Q: The target is an iron-sulfur cluster assembly accessory protein from Alphaproteobacteria, and the binder is a 64-residue minibinder.

Target sequence: MNKNIISITDSAAEHIKSLLKKDNKKPIGIGVNIESGGCSGSKYKFEYVYKKKELDEEIIDKGVSVFVNPSTVLKIFGTKLDYVDEKIKSGFVFINPNEKGKCGCGDSVLL

Starting binder sequence: DMEVMKYLTAFRMYYRALGSFDKAMRAIRKLMRENGEDDPELFERIRRGAREVAAEEEEAKRAN

Structure prediction before any mutation:
Amino acid sequence: MNKNIISITDSAAEHIKSLLKKDNKKPIGIGVNIESGGCSGSKYKFEYVYKKKELDEEIIDKGVSVFVNPSTVLKIFGTKLDYVDEKIKSGFVFINPNEKGKCGCGDSVLL
Amino acid sequence: DMEVMKYLTAFRMYYRALGSFDKAMRAIRKLMRENGEDDPELFERIRRGAREVAAEEEEAKRAN
Repeated sequence: MNKNIISITDSAAEHIKSLLKKDNKKPIGIGVNIESGGCSGSKYKFEYVYKKKELDEEIIDKGVSVFVNPSTVLKIFGTKLDYVDEKIKSGFVFINPNEKGKCGCGDSVLL
Repeated sequence: DMEVMKYLTAFRMYYRALGSFDKAMRAIRKLMRENGEDDPELFERIRRGAREVAAEEEEAKRAN
């Protein structure tokens, strides 16, 4: 049912798996929230999820779970979650496949 | 229509959690205002699709 909200790249999936393995509280996935103030006006906050919230939707792809709330869905619908590891910066990004630019900056808070 | 699809996805999430068409639609209107999309024609298209989503959800509950 949730296969059209986002897709997840291999790079992002591998990074998520690595993060989840390091946490001995055994989170079930990563949650994405939207905060204002990032480049292009949106900033994403990533956090561990230990129990699905009732309002969240679980997106399963490539063996990982990403949890989103309704407000986040509006911002990321139709995008692809990627992880970039560059000399200058590393982080999760959402890529709009219908446009050339990236649609926001990721921030791994408390991961 | 991408905008309608985004909001119908959010509507389904609210509908499942709140159990009320009216409460879910009020949540959608609030979300539209917060995103600067307080457009009566868009809202009506969303409401029309939301009736179908609610019917699907009720039918799915009866199938179980």

Both the shapes of the complexes and the verdicts on binding are computed, not measured. Take M2F/R12H/R16N first. On the binder's helix 1, Met2 lies against target Phe77, Arg12 has no steady partner, and Arg16 forms a salt bridge with target Glu57. What happens when all three change?

A: Predicted binding is unchanged, so the starting design remains the current lead. Phe2 still meets Phe77, His12 only brushes target Met1, and Asn16 has no steady contact. The neutral Asn cannot keep a salt bridge, yet the prediction shows no net cost. That suggests the bridge is not essential, though the other swaps could be masking a small loss.

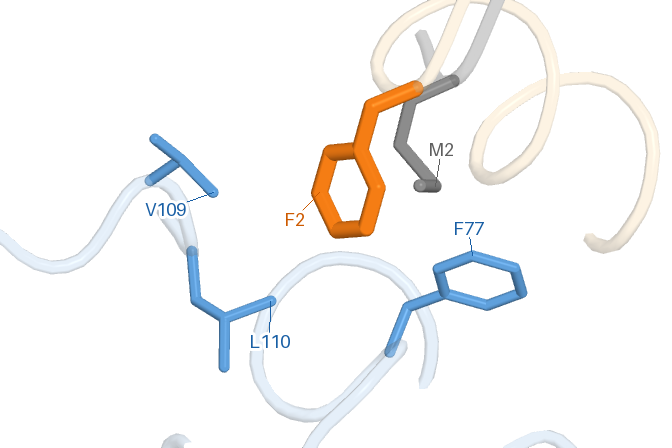
Close-up of M2F, with the old side chain in gray, the new one in orange and target residues Phe77, Val109 and Leu110 in blue. Only one of the repeated predictions is pictured each time, with dashes for its possible hydrogen bonds; the text counts only contacts that most of the models share.

Q: Next is A10L/M13A/N35R. Ala10 sits against target Pro70. Met13, one turn further along helix 1, reaches Asp56, Glu57, Asn69, Pro70 and Val73, while Asn35 on helix 2 hydrogen-bonds to target Lys75. Does a bigger residue at 10 make up for a smaller one at 13?

A: This variant is expected to be a much weaker binder, and the lead stays as it was. The model finds no dependable placement, so there are no new contacts to interpret. Trimming Met13 removes nonpolar bulk, and Arg35 would bring a positive charge near positive Lys75; either could hurt, but the swaps cannot be separated.

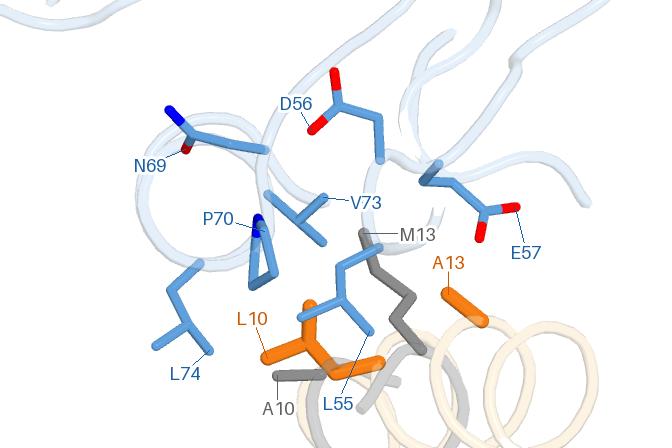
Close-up of M13A and A10L, with target residues Leu55, Asp56, Glu57, Asn69, Pro70, Val73 and Leu74.

Q: What about K6I alone? Lys6 is on helix 1, where it lies along target Phe77.

A: Predicted affinity neither rises nor falls, and Lys6 is kept. Ile6 touches Leu74 as well as Phe77, and the binder's Asn35 also comes to rest on Leu74. A nonpolar side chain suits these two neighbors, but Lys already covers Phe77 with its long carbon chain, which may be why so little changes.

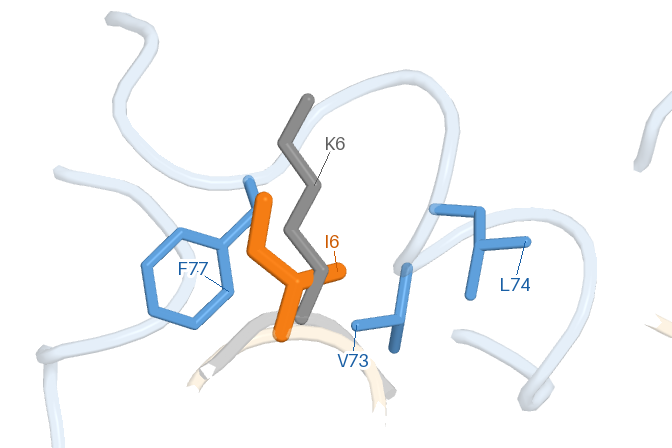
Close-up of K6I beside target residues Val73, Leu74 and Phe77.

Q: Now K6M/T9Y/A10I, three neighbors on helix 1. Lys6 touches Phe77, Thr9 touches target Ile5 and Val73, and Ala10 touches Pro70. What do larger side chains do here?

A: Predicted binding is improved, and all three swaps carry forward into a new current lead. Met6 covers Leu74 and Phe77. Tyr9 reaches Ile5, Glu57 and Phe77 and adds a hydrogen bond to Glu57, while Ile10 spans Pro70, Val73 and Leu74. Arg16 loses its salt bridge with Glu57, and Met5 lets go of Phe77. The likely gain is greater nonpolar coverage plus one new polar contact, with the credit shared among the three.

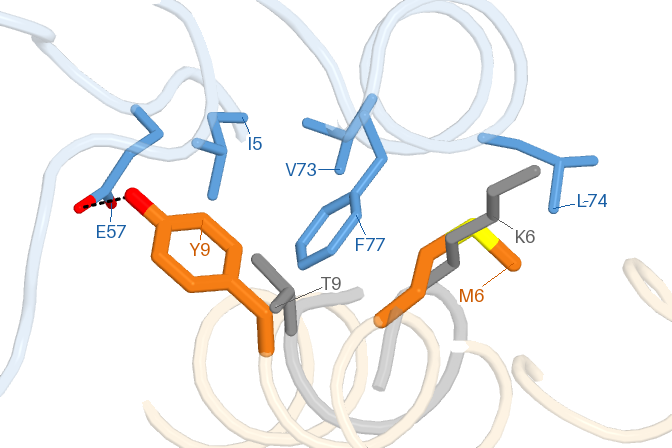
Close-up of T9Y and K6M, with target residues Ile5, Glu57, Val73, Leu74 and Phe77.

Q: M6K/Y14L/F21Y comes next. Met6 touches Leu74 and Phe77, Tyr14 on helix 1 rests on target Leu55 and Pro70, and Phe21 on helix 2 has no steady target contact. Can the lead absorb these?

A: Not without a cost: predicted affinity falls, and the current lead is retained. Lys6 still reaches Leu74 and Phe77, Leu14 keeps Pro70 but loses Leu55, and Tyr21 remains without a contact. The smaller, non-aromatic Leu14 may cover the target less well, though the return of a charge at position 6 could also contribute.

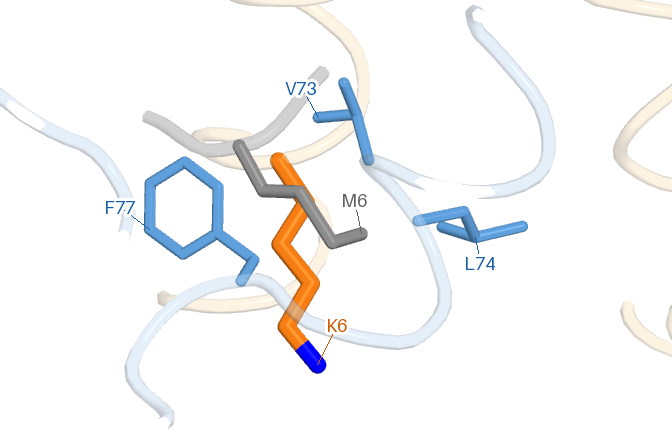
Close-up of M6K, with target residues Val73, Leu74 and Phe77.

Q: Then Y7A/I10M/A17Q, all on helix 1. Tyr7 lies on Leu74, Ile10 touches Pro70, Val73 and Leu74, and Ala17 sits against Leu55. How does the trio fare?

A: Predicted binding is sharply reduced, so none of the three is adopted. The computed complex offers no trustworthy arrangement to read contacts from. Replacing Tyr7 with Ala strips away an aromatic ring that faced Leu74, a plausible source of the loss, but Met10 and the bulkier, polar Gln17 are not cleared.

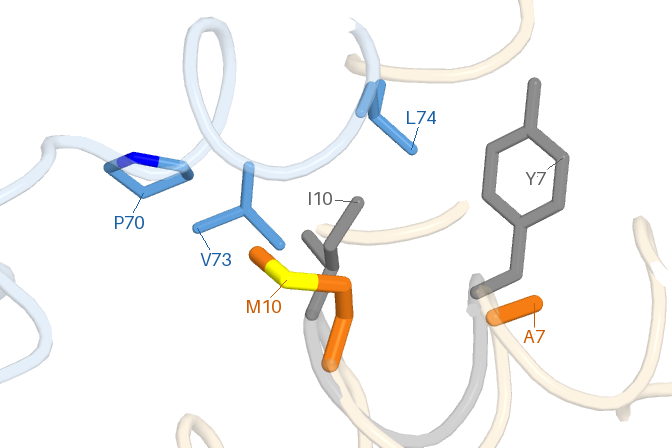
Close-up of I10M and Y7A, with target residues Pro70, Val73 and Leu74.

Q: Consider M2F/L31Y. Met2 is near the start of helix 1 against Phe77, and Leu31 is on helix 2 against Leu74. Would two aromatic rings help?

A: The pair is expected to be a far weaker binder, and the lead keeps Met2 and Leu31. No reliable pose emerges. Since M2F came without a net penalty in the first variant, suspicion falls on Tyr31, whose larger, more polar side chain may not suit the space beside Leu74. That earlier test was in a different background, so this is only an inference.

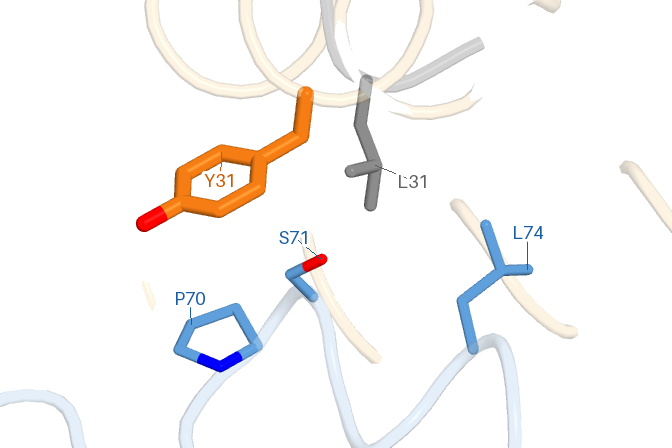
Close-up of L31Y, with target residues Pro70, Ser71 and Leu74.

Q: Y9T/I10A/E59A restores the original residues at 9 and 10. Tyr9 touches Ile5, Glu57 and Phe77 and hydrogen-bonds to Glu57; Ile10 covers Pro70, Val73 and Leu74. Glu59, on helix 3, has no steady contact. What is lost?

A: A great deal: predicted affinity falls steeply, and Tyr9 and Ile10 stay in the lead. Thr9 touches Ile5, Val73 and Phe77 but lacks the hydrogen bond, while Ala10 keeps only Pro70. Ala59 touches nothing. Arg16 regains its salt bridge with Glu57, which does not rescue the design. The smaller side chains at 9 and 10 probably leave nonpolar surface uncovered, although the share of each is unknown.

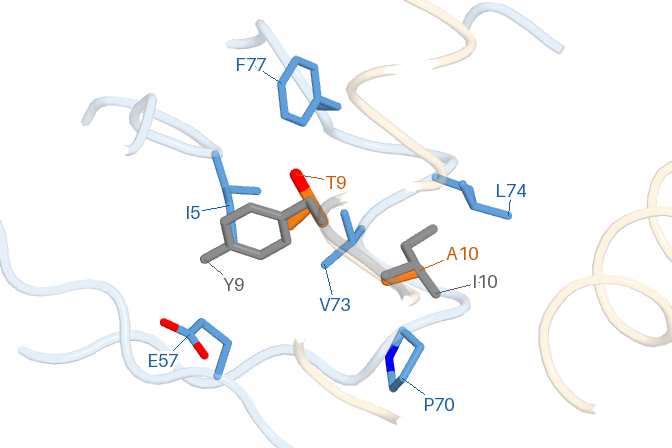
Close-up of Y9T and I10A, with target residues Ile5, Glu57, Pro70, Val73, Leu74 and Phe77.

Q: Y7W is a single swap of one aromatic residue for another. Tyr7 rests on Leu74. Does the change matter?

A: Yes, predicted binding is improved, and Trp7 joins the current lead. It meets the same Leu74, and the binder's Leu31 now also touches Pro70. Trp offers a larger aromatic surface than Tyr, which may cover the nonpolar Leu74 better. With no other swap present, the predicted gain belongs to this one.

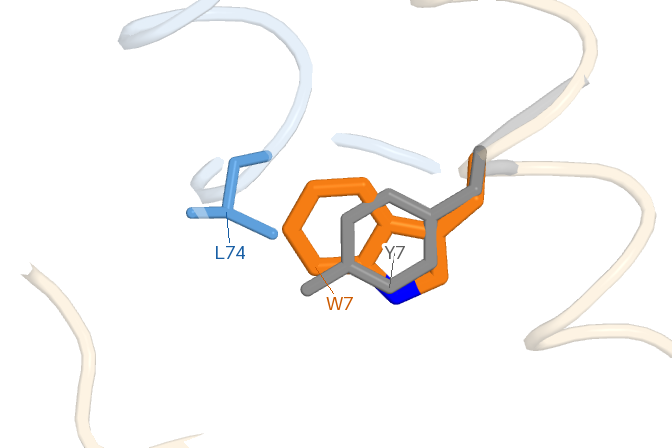
Close-up of Y7W beside target residue Leu74.

Q: What of M13H/L31M? Met13 touches Glu57, Asn69, Pro70 and Val73 from helix 1, and Leu31 meets Pro70 and Leu74 from helix 2.

A: This variant is expected to be a much weaker binder, and both original residues remain. Its placement on the target is too uncertain to yield contacts. His13 is more polar than Met and may fit poorly against Pro70 and Val73, but Met31 could share the blame.

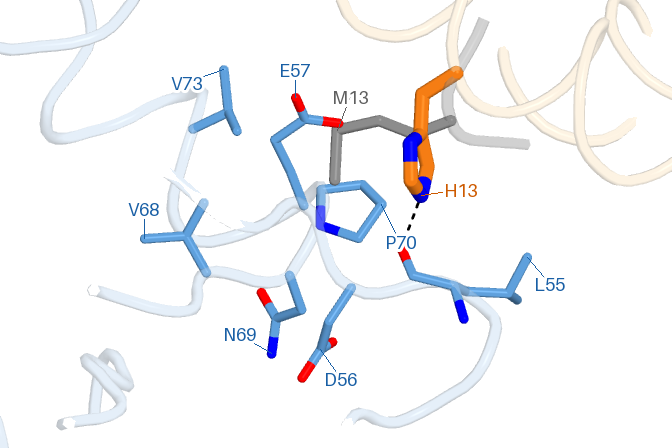
Close-up of M13H, with target residues Leu55, Asp56, Glu57, Val68, Asn69, Pro70 and Val73.

Q: I28V trims a helix 2 residue that has no steady target contact. Does anything follow?

A: Predicted binding is unchanged, and the lead keeps Ile28. Val28 also has no contact, though Tyr9 picks up Val73. A modest change in size away from the target would be expected to do little.

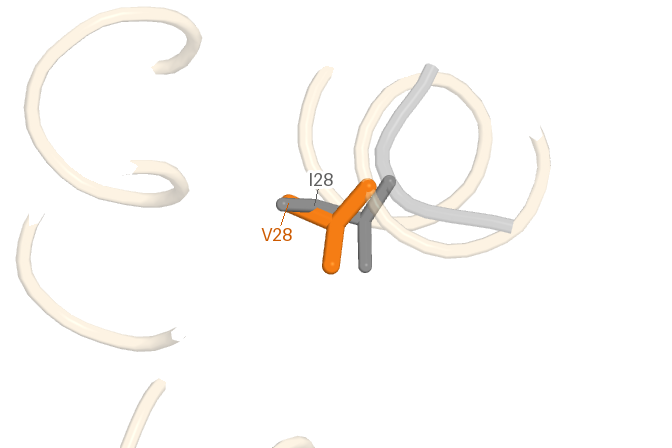
Close-up of I28V, with no target residue close enough to be drawn.

Q: G19H puts a ring in the loop between helices 1 and 2, where Gly19 touches nothing steadily. Can it find a partner?

A: Only a marginal one. His19 grazes target Glu54, predicted affinity holds level, and Gly19 stays in the lead. So slight a contact probably adds too little to register.

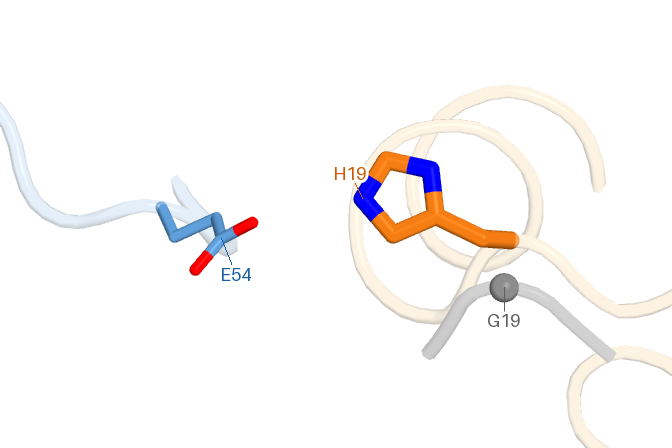
Close-up of G19H beside target residue Glu54.

Q: M6W/Y9I changes two contact residues on helix 1. Met6 touches Leu74 and Phe77; Tyr9 touches Ile5 and Glu57, with a hydrogen bond to Glu57. Is a large ring at 6 a fair exchange for the one at 9?

A: Predicted binding drops sharply, and the lead keeps Met6 and Tyr9. The model cannot settle how this variant would sit. Ile9 is nonpolar and its side chain cannot make the hydrogen bond to Glu57, which may explain part of the loss; Trp6 might also be too bulky.

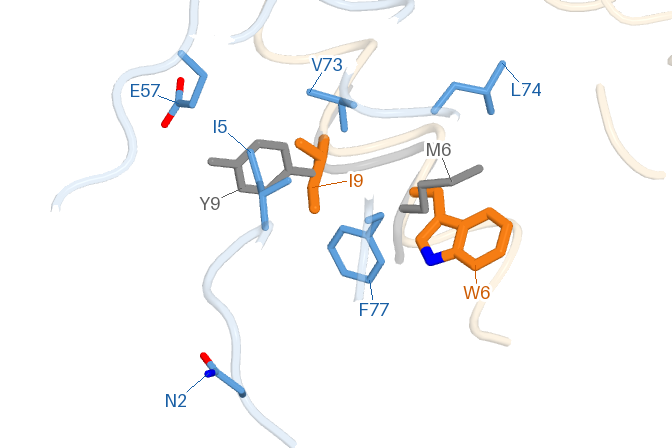
Close-up of Y9I and M6W, with target residues Asn2, Ile5, Glu57, Val73, Leu74 and Phe77.

Q: I10M/R16F follows. Ile10 spans Pro70, Val73 and Leu74, while Arg16 makes only slight contact with Glu57. Which way does this go?

A: Sharply down in predicted affinity, with the lead unchanged. No convincing pose is available to show the new contacts. Phe16 swaps a positive charge near negative Glu57 for a nonpolar ring, a poor match on charge, but Met10 may be equally responsible.

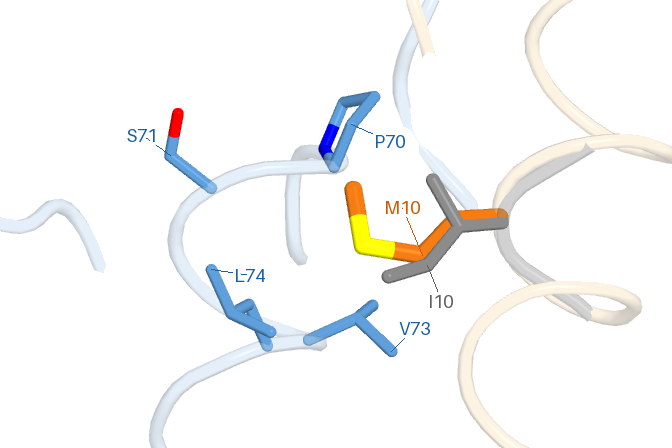
Close-up of I10M, laid onto the earlier design's pose, with target residues Pro70, Ser71, Val73 and Leu74.

Q: M6K/Y9K/L31F places two Lys residues on helix 1 and a Phe on helix 2. Met6 touches Leu74 and Phe77, Tyr9 touches Ile5 and Glu57 and hydrogen-bonds to the latter, and Leu31 touches Pro70 and Leu74. Could Lys9 pair with Glu57 instead?

A: The charges are opposite, but no dependable pose shows such a pairing, and the variant is expected to be a far weaker binder. The lead is kept. Two added charges among nonpolar target residues may be costly, though Phe31 cannot be ruled out as a cause.

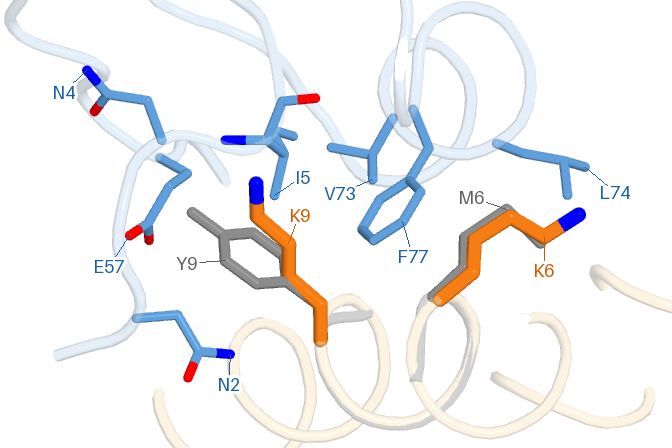
Close-up of Y9K and M6K, laid onto the earlier design's pose, with target residues Asn2, Asn4, Ile5, Glu57, Val73, Leu74 and Phe77.

Q: D1S/E37Q alters two loop residues, Asp1 at the start of the chain and Glu37 after helix 2. Neither has a steady target contact. Is there anything to gain?

A: Predicted affinity rises, and both swaps enter the lead. Ser1 still touches nothing, and Gln37 just skims Leu74. Both swaps remove a negative charge, but the contacts do not explain the gain, nor show which swap matters.

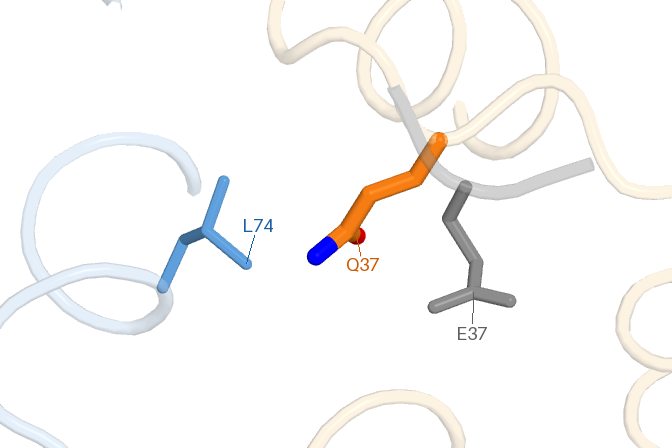
Close-up of E37Q beside target residue Leu74.

Q: Which design stands at the end?

A: The last lead, which is the starting design with D1S/K6M/Y7W/T9Y/A10I/E37Q. It is expected to be a far stronger binder than the start.

Final binder sequence: SMEVMMWLYIFRMYYRALGSFDKAMRAIRKLMRENGQDDPELFERIRRGAREVAAEEEEAKRAN

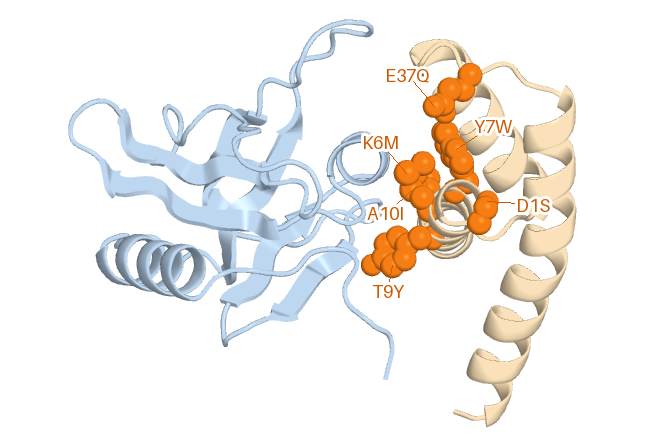
The whole final complex, with the target in pale blue, the binder in pale orange and the side chains that differ from the start as orange spheres.

Q: What does this target want from a binder, then?

A: The predictions favor a mostly nonpolar helix 1 laid along Pro70, Val73, Leu74 and Phe77 of the target, with helix 2 supporting it. Position 7 has the clearest lesson: a large aromatic, with Trp favored over Tyr. At 9 and 10, Tyr and Ile are favored together; Tyr9 adds a hydrogen bond to Glu57, and going back to Thr and Ala coincides with a large predicted loss. Met suits position 6, but its own share of the gain is unproven, since K6I alone changes nothing.

Met13 and Leu31 are best left alone: every variant that replaces either one is predicted to be much weaker, though always alongside other swaps. Tyr14 also looks worth keeping, with the same doubt. Asn35, which touches Leu74 and hydrogen-bonds to Lys75, is a poor place to risk a positive charge. The Arg16 salt bridge appears dispensable, as predicted binding improves without it, but Phe there is a doubtful choice. What to avoid, on this evidence, is shrinking the helix 1 contact residues or placing charges among them. Swaps away from the interface, such as I28V and G19H, promise little, although D1S/E37Q shows that a predicted gain can come without contacts that explain it.